The target was glucosyl-3-phosphoglycerate synthase from Corynebacterium, possibly just one domain of it. The site was a patch of surface where helices, a strand and loops came together, and the binder was a nanobody.

Target sequence: MISVVIPALNEQDTVADVVALALRSSAEEVIVIDADSTDATAQRASQAGARVVNWRDAHPLPPKKGKGESLWRGVQVARGDVVVFLDADLSQVHPEIVEILTQPFADPKVQLVKANYSRPMADGSEGGRVTALLARPLLKLCVPELAHVRQPLGGEYAIRRETALRLAFISDYGVEVGLLIDVARAFGPEAIAEVEAGVRTHRNRSVKELEHTAEQVAATILGRVGYPGIALEQREPVEGEAPDQSTDFRPDAAGFGKDKGAACSQ

Starting nanobody: QVQLVESGGGLVQPGGSLRLSCVDSRSISNITSMNWYRQAPGKERELVAALFSGGVTNYADSVKGRFTISRDNAKNTVYLQMRDLKPEDTAVYYCNLLSISSSDGTPWGQGTQVTVSS

The predicted pose of the binder on its target:
Amino acid sequence: MISVVIPALNEQDTVADVVALALRSSAEEVIVIDADSTDATAQRASQAGARVVNWRDAHPLPPKKGKGESLWRGVQVARGDVVVFLDADLSQVHPEIVEILTQPFADPKVQLVKANYSRPMADGSEGGRVTALLARPLLKLCVPELAHVRQPLGGEYAIRRETALRLAFISDYGVEVGLLIDVARAFGPEAIAEVEAGVRTHRNRSVKELEHTAEQVAATILGRVGYPGIALEQREPVEGEAPDQSTDFRPDAAGFGKDKGAACSQ
Amino acid sequence: QVQLVESGGGLVQPGGSLRLSCVDSRSISNITSMNWYRQAPGKERELVAALFSGGVTNYADSVKGRFTISRDNAKNTVYLQMRDLKPEDTAVYYCNLLSISSSDGTPWGQGTQVTVSS
Repeated sequence: MISVVIPALNEQDTVADVVALALRSSAEEVIVIDADSTDATAQRASQAGARVVNWRDAHPLPPKKGKGESLWRGVQVARGDVVVFLDADLSQVHPEIVEILTQPFADPKVQLVKANYSRPMADGSEGGRVTALLARPLLKLCVPELAHVRQPLGGEYAIRRETALRLAFISDYGVEVGLLIDVARAFGPEAIAEVEAGVRTHRNRSVKELEHTAEQVAATILGRVGYPGIALEQREPVEGEAPDQSTDFRPDAAGFGKDKGAACSQ
Repeated sequence: QVQLVESGGGLVQPGGSLRLSCVDSRSISNITSMNWYRQAPGKERELVAALFSGGVTNYADSVKGRFTISRDNAKNTVYLQMRDLKPEDTAVYYCNLLSISSSDGTPWGQGTQVTVSS
């Protein structure tokens, strides 16, 4: 059983098309988590046939800000064994994105599936600047078992719902890389599959928007590897406990220029 | 309006057990979750447990492993089974429902008092 979860905030121009794509798929439910949009987003998603839930109605706790909060709420409202996440601002995406993201779960070792795609922009420049200039270099240095992941911040991915309920969710833009690190920590990097999804397009982002995303991504990666003084806004696991840092993957980052191991060693 | 009636509170010694009940006198459709809250004197009301219609449960850290939320659909009743009670669990306990069609939220009932003292 497959659930599609679409986090939405002020995406009235694109959300109906993303909903329509999800409804044409093998997904058995399509849920839009509306984060108090002030435009026609919720109305247009509902008219397109999605189950639209305002995030305040998706969970009894007051919402934290950010995309990750909507995903955390959406996973709990969803009924599928596999949850597919799609961003609400997609203007072009592979028409079978749901099927290609879900096929790898035939292997019981697979826990999370990322879409790989090229990200051309209208002006001919490459999209994904935070990915290329921050996320991938920082993962190479701090979490080298994930250095091969091409789209660590991509919003099109799937996860086993049971696993997602046992993971912490960064409340804002760090959520994708946070889940990626936590799955690798709990199950090993081979539990993450990547699938080819062709071309993906999205709206341009301002430098200020990219700056905020970069701050969230950097804080998430550094916090996960134990750098001191990083305060992460996140939701704790719904079921069970977060993995104990002393058991598995990374030494404490408190060893900057000290004899204790530094997590970022390249 | 929707009326939720809490019961099952009382005085209990530390380490004891109680089971709270919350009866929904009207059938509400499109329920997202069924919830228990508590409020100690001078403190804000806090979420204790939530049961989602798909079976997912949430618990406050202070009660994980000791409290269990459940539902009997035939009786329209939500339960909170409390075990290993501690003095800090002393509070008035309230239930409510959360629905997709939320407009104003559900009015709070009178709650049921739980007192844990030696």

Nothing here was made or tested in a laboratory, so every structure and outcome is a prediction. Residues are numbered sequentially along each chain, without an antibody numbering scheme.

At the outset, the binder's Asn35, Leu47, Ala50 and Leu98 gathered around target Pro60. Binder Thr32 hydrogen-bonded to the backbone of target Asp57, while CDR2 reached the target's His59, Gln76 and Leu165. Each candidate was compared with the parent sequence, the best design up to that point.

## Candidate 1

The predicted effect of Ser99Asn, Ile100Leu and Ser102Thr, all in CDR3, was much weaker target engagement. In the parent, Ile100 rested against target Val53, and both serines grazed target Asp57. The mutations looked mild, but the candidate had no reliable placement on the target, leaving the cause unclear.

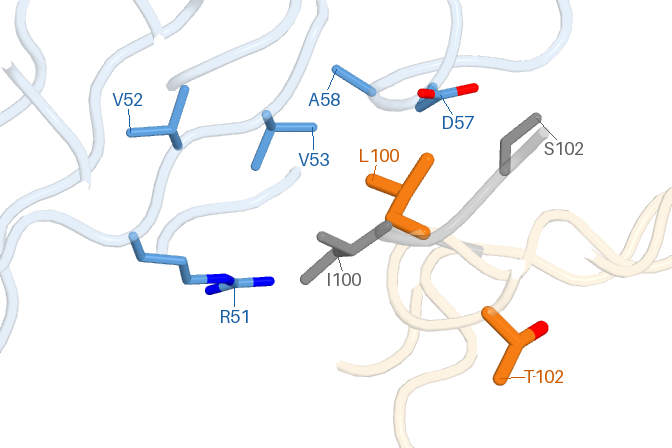
Ile100Leu and Ser102Thr laid onto the parent's pose near target Val53 and Asp57, with old side chains gray, new ones orange and target residues blue. Only one of the repeated predictions is pictured each time, with dashes for its possible hydrogen bonds; the text follows the consensus of the predictions, so the two can differ.

## Candidate 2

When the binder took on Gly54Thr and Asn58Tyr in CDR2 and Ser101Gly in CDR3, the result was improved predicted binding. Gly54 had only brushed target Arg161. Threonine, offering both a hydroxyl and a methyl group, hydrogen-bonded to Arg161 and the backbone of Gln76 and nestled against Val77 and Arg79.

Tyr58 traded asparagine's hydrogen bonds to target His59 and Gln76 for packing against His59 and Leu61. Gly101 gained a backbone hydrogen bond to target Asp57, while binder Ala50 lost touch with Pro60. The credit could not be divided, and all three mutations entered the parent sequence.

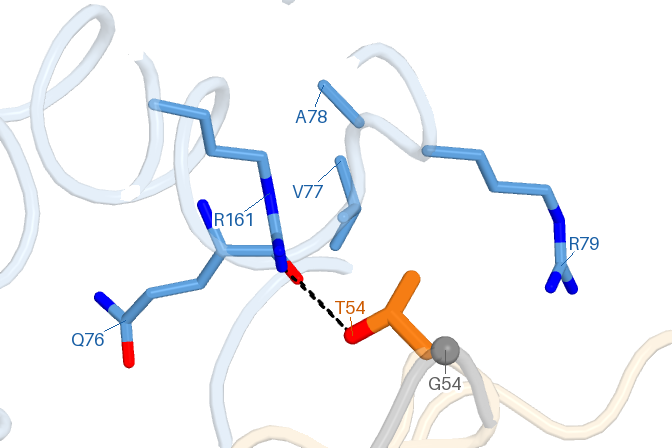
Gly54Thr beside target Gln76, Val77, Arg79 and Arg161.

## Candidate 3

With Asn30Ser, Thr54Gly and Gly101Ala, the modelled complex seemed far more loosely bound, and its arrangement was uncertain. Asn30, in CDR1, had made no lasting contact. The other mutations removed the threonine facing target Gln76 and Arg161 and added a methyl group where the backbone bonded to Asp57. Either might have hurt, although the starting design had docked with glycine at 54.

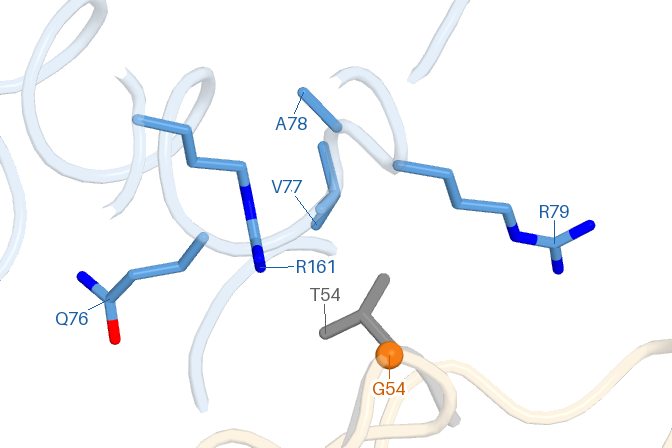
Thr54Gly beside target Gln76, Val77, Arg79 and Arg161.

## Candidate 4

As a result of Tyr58Met, Leu98Phe and Ser102Ala, much predicted affinity was lost. Ser102 had been marginal, but Tyr58 had lain against target His59 and Leu61, and Leu98, in CDR3, against Asp57, His59 and Pro60. Removing one ring and crowding in another may have spoiled the fit, though no dependable complex emerged to show it.

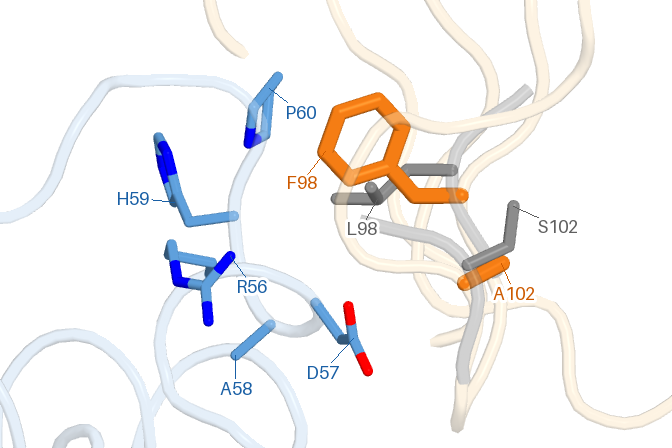
Leu98Phe and Ser102Ala near the target stretch from Arg56 to Pro60.

## Candidate 5

If I had to sum up the prediction for Val56Ser and Thr57Tyr, both in CDR2, the word would be worse. Valine had packed against target Gln76 and Leu165, whereas the small, polar serine left Leu165 and only skimmed Gln76, Val238 and Glu239. Binder position 57 went from grazing target Val238 to leaning on Glu239, and Phe52 reached Pro60. These gains apparently did not repay the lost hydrophobic contact.

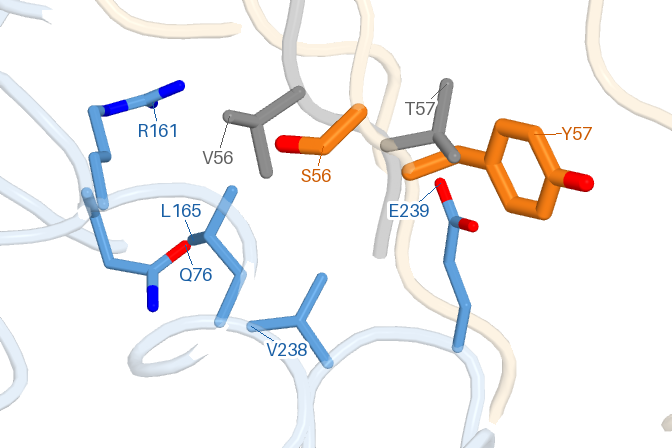
Val56Ser and Thr57Tyr among target Gln76, Leu165, Val238 and Glu239.

## Candidate 6

When Leu98Ile, Ser99Gly and Ser103Arg were introduced into CDR3, predicted binding weakened. Ile98 kept leucine's partners, and Gly99 still grazed target Asp57. Arg103 retained serine's backbone hydrogen bond to Asp57 while adding a salt bridge to target Asp36 and packing against Asn54 and Arg56. Binder Ala50 also regained Pro60. These richer contacts did not explain the decline.

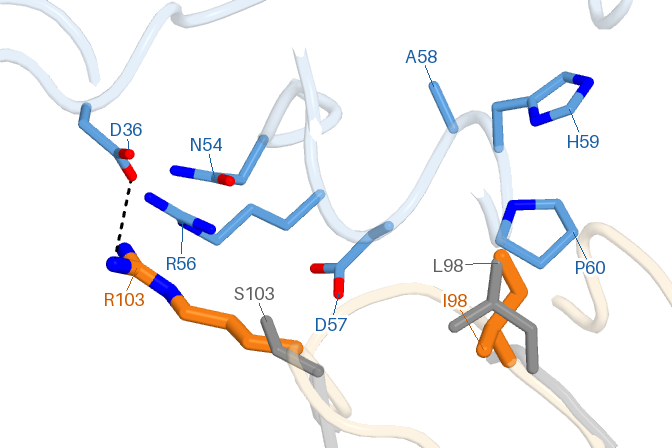
Leu98Ile and Ser103Arg with target Asp36, Asn54, Asp57, His59 and Pro60.

## Candidate 7

Asn35Met in CDR1 and Ser103Lys in CDR3 sharply reduced predicted target engagement. Methionine met target Pro60 just as asparagine had. Lys103, however, lost the backbone hydrogen bond to target Asp57 and found no stable partner, and binder Thr32 slipped off Ala58. The binder's hold on this stretch may have loosened, through either mutation.

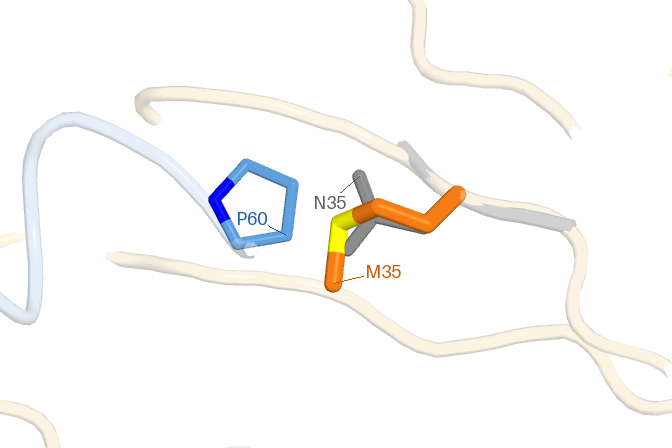
Asn35Met next to target Pro60.

## Candidate 8

Once the binder took on Ser33Thr in CDR1, with Leu98Met and Ser99Arg in CDR3, the result was a large loss of predicted binding. Position 33 still brushed target Pro60, position 99 still brushed Asp57, and Met98 touched Asp57, His59 and Pro60 as leucine had. The contacts offered no explanation.

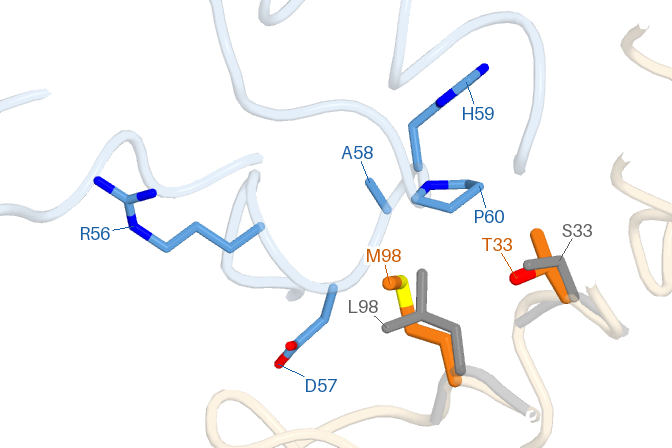
Leu98Met and Ser33Thr near target Asp57, His59 and Pro60.

## Candidate 9

With Phe52Pro and Tyr58His in CDR2, the modelled complex seemed about as tightly bound as before. Histidine preserved tyrosine's packing against target His59 and Leu61, suggesting that another flat ring could serve. Proline only skimmed His59 and Gln76, where phenylalanine had sat firmly. Binder Ala50 regained Pro60, while Thr54 lost Val77 and its bond to Arg161. With no net gain, the parent sequence stayed.

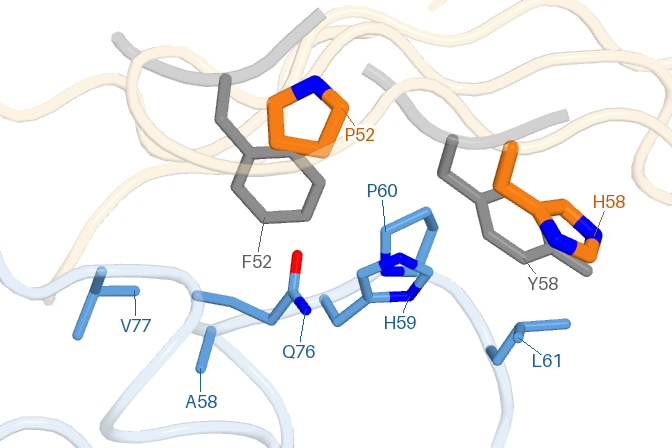
Phe52Pro and Tyr58His beside target His59, Leu61, Gln76 and Val77.

## Candidate 10

As a result of Thr32His, Tyr58His and Ser103Arg, predicted affinity fell steeply, and the binder could not be placed with confidence. His58 and Arg103 had each appeared in candidates that still docked, so my suspicion fell on position 32 in CDR1. Threonine there had bonded to the backbone of target Asp57 and touched Ala58, a spot that may be too tight for a ring.

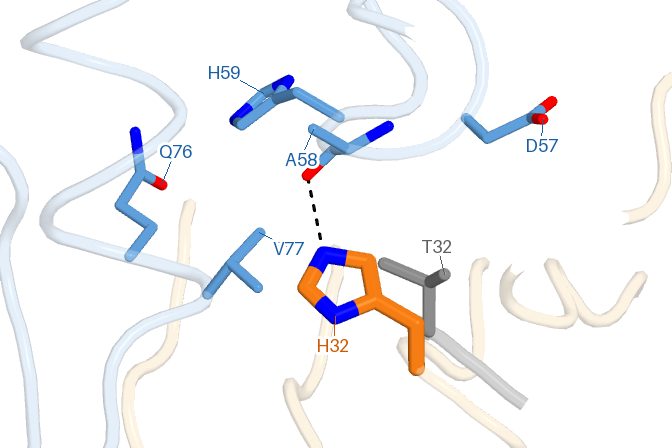
Thr32His near target Asp57, Ala58 and His59.

## Candidate 11

In a word, the prediction for Ser33Asp and Gly101Pro was worse, and by a wide margin. Ser33 had lightly touched target Pro60, and Gly101 had bonded through its backbone to Asp57. Proline restricts the backbone and lacks an amide hydrogen, while aspartate brings a charge that is costly to bury. Without a trustworthy docked structure, both explanations remained guesses.

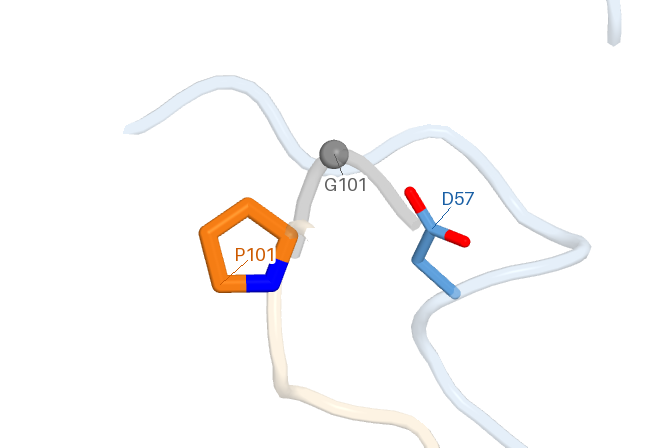
Gly101Pro laid onto the parent's pose beside target Asp57.

## Candidate 12

When Tyr58Gln and Gly101Tyr were introduced, predicted binding weakened greatly. Gln58 hydrogen-bonded to target His59 and touched Trp72, but gave up tyrosine's packing against His59 and Leu61. Tyr101 merely grazed target Asp57, losing glycine's backbone bond, and binder Phe52 picked up Pro60. The result was consistent with a preference for a ring at 58 and little bulk at 101, without separating the two.

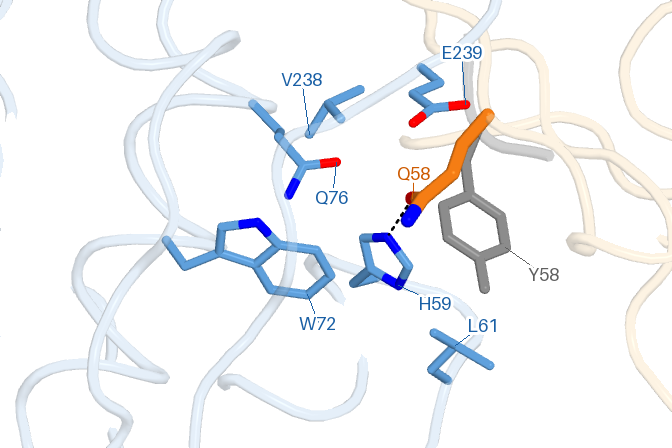
Tyr58Gln among target His59, Leu61, Trp72 and Gln76.

## Candidate 13

The predicted effect of Ile100Glu and Ser102Lys in CDR3 was stronger target engagement. Glutamate kept isoleucine's contact with target Val53 and added a salt bridge to Arg51, suiting a strand that offered a hydrophobic side chain near a positive charge. Lys102 lost serine's faint contact with target Asp57, and Gly101 lost its bond there, so that bond was evidently dispensable. The salt bridge was the likeliest source of the gain, and both mutations joined the parent sequence.

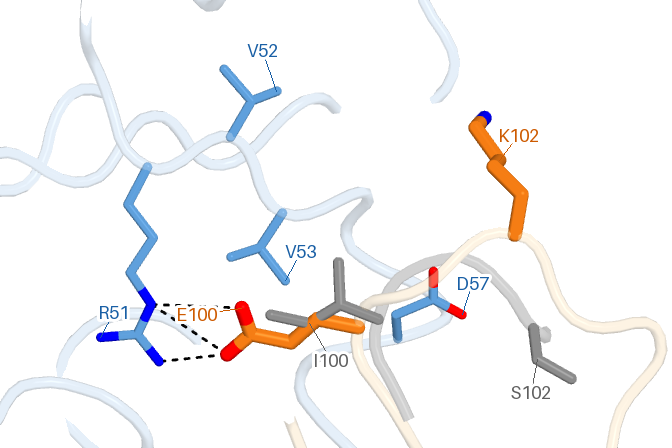
Ile100Glu and Ser102Lys with target Arg51, Val53 and Asp57.

## Candidate 14

When the binder took on Phe52Leu in CDR2 and Asp104Gly in CDR3, the result was an improvement in predicted binding. Leucine kept phenylalanine's contacts with target His59 and Gln76 but let go of Val77. Gly104 brushed target Asp57, where aspartate had made no lasting contact. On the binder, Ala50 regained Pro60, Val56 settled against Gln76 and Glu100 against Arg51, while Thr32 left Ala58. A smaller side chain at 52 may have let its neighbours settle, and removing Asp104 may have eased repulsion from Asp57. Both mutations were kept.

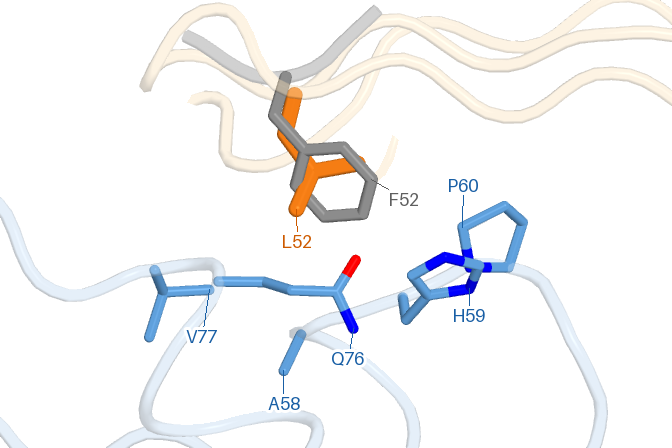
Phe52Leu beside target His59, Gln76 and Val77.

## What the target wanted

That last candidate was the best overall, with a confidently modelled interface and far better predicted binding than the start. It carried Phe52Leu, Gly54Thr, Asn58Tyr, Ile100Glu, Ser101Gly, Ser102Lys and Asp104Gly.

Final nanobody: QVQLVESGGGLVQPGGSLRLSCVDSRSISNITSMNWYRQAPGKERELVAALLSTGVTYYADSVKGRFTISRDNAKNTVYLQMRDLKPEDTAVYYCNLLSEGKSGGTPWGQGTQVTVSS

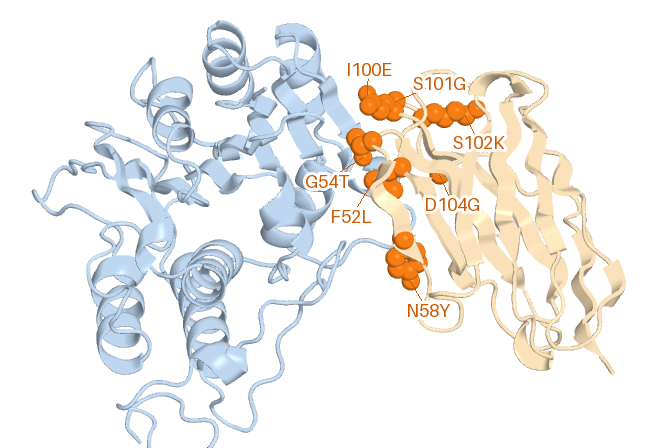
The final complex, with the target pale blue, the binder pale orange and side chains that differ from the start as orange spheres.

The predictions favored close packing around target His59, Pro60 and Leu61, supplied by the binder's Asn35, Leu47, Ala50 and Leu98 and a ring at 58. Around target Gln76 and Leu165, they favored medium-sized hydrophobic side chains, as in Leu52 and Val56. Polar anchors completed the interface: binder Thr32 and Thr54 bonded to the backbones of target Asp57 and Gln76, and an acidic side chain at 100 paired with Arg51 while covering Val53.

What to avoid was less certain, because mutations always came in groups. The predictions went against candidates that enlarged binder Thr32 or Gly101, replaced Leu98, put serine at 56, took the ring from 58, or placed a long, positively charged side chain at 103.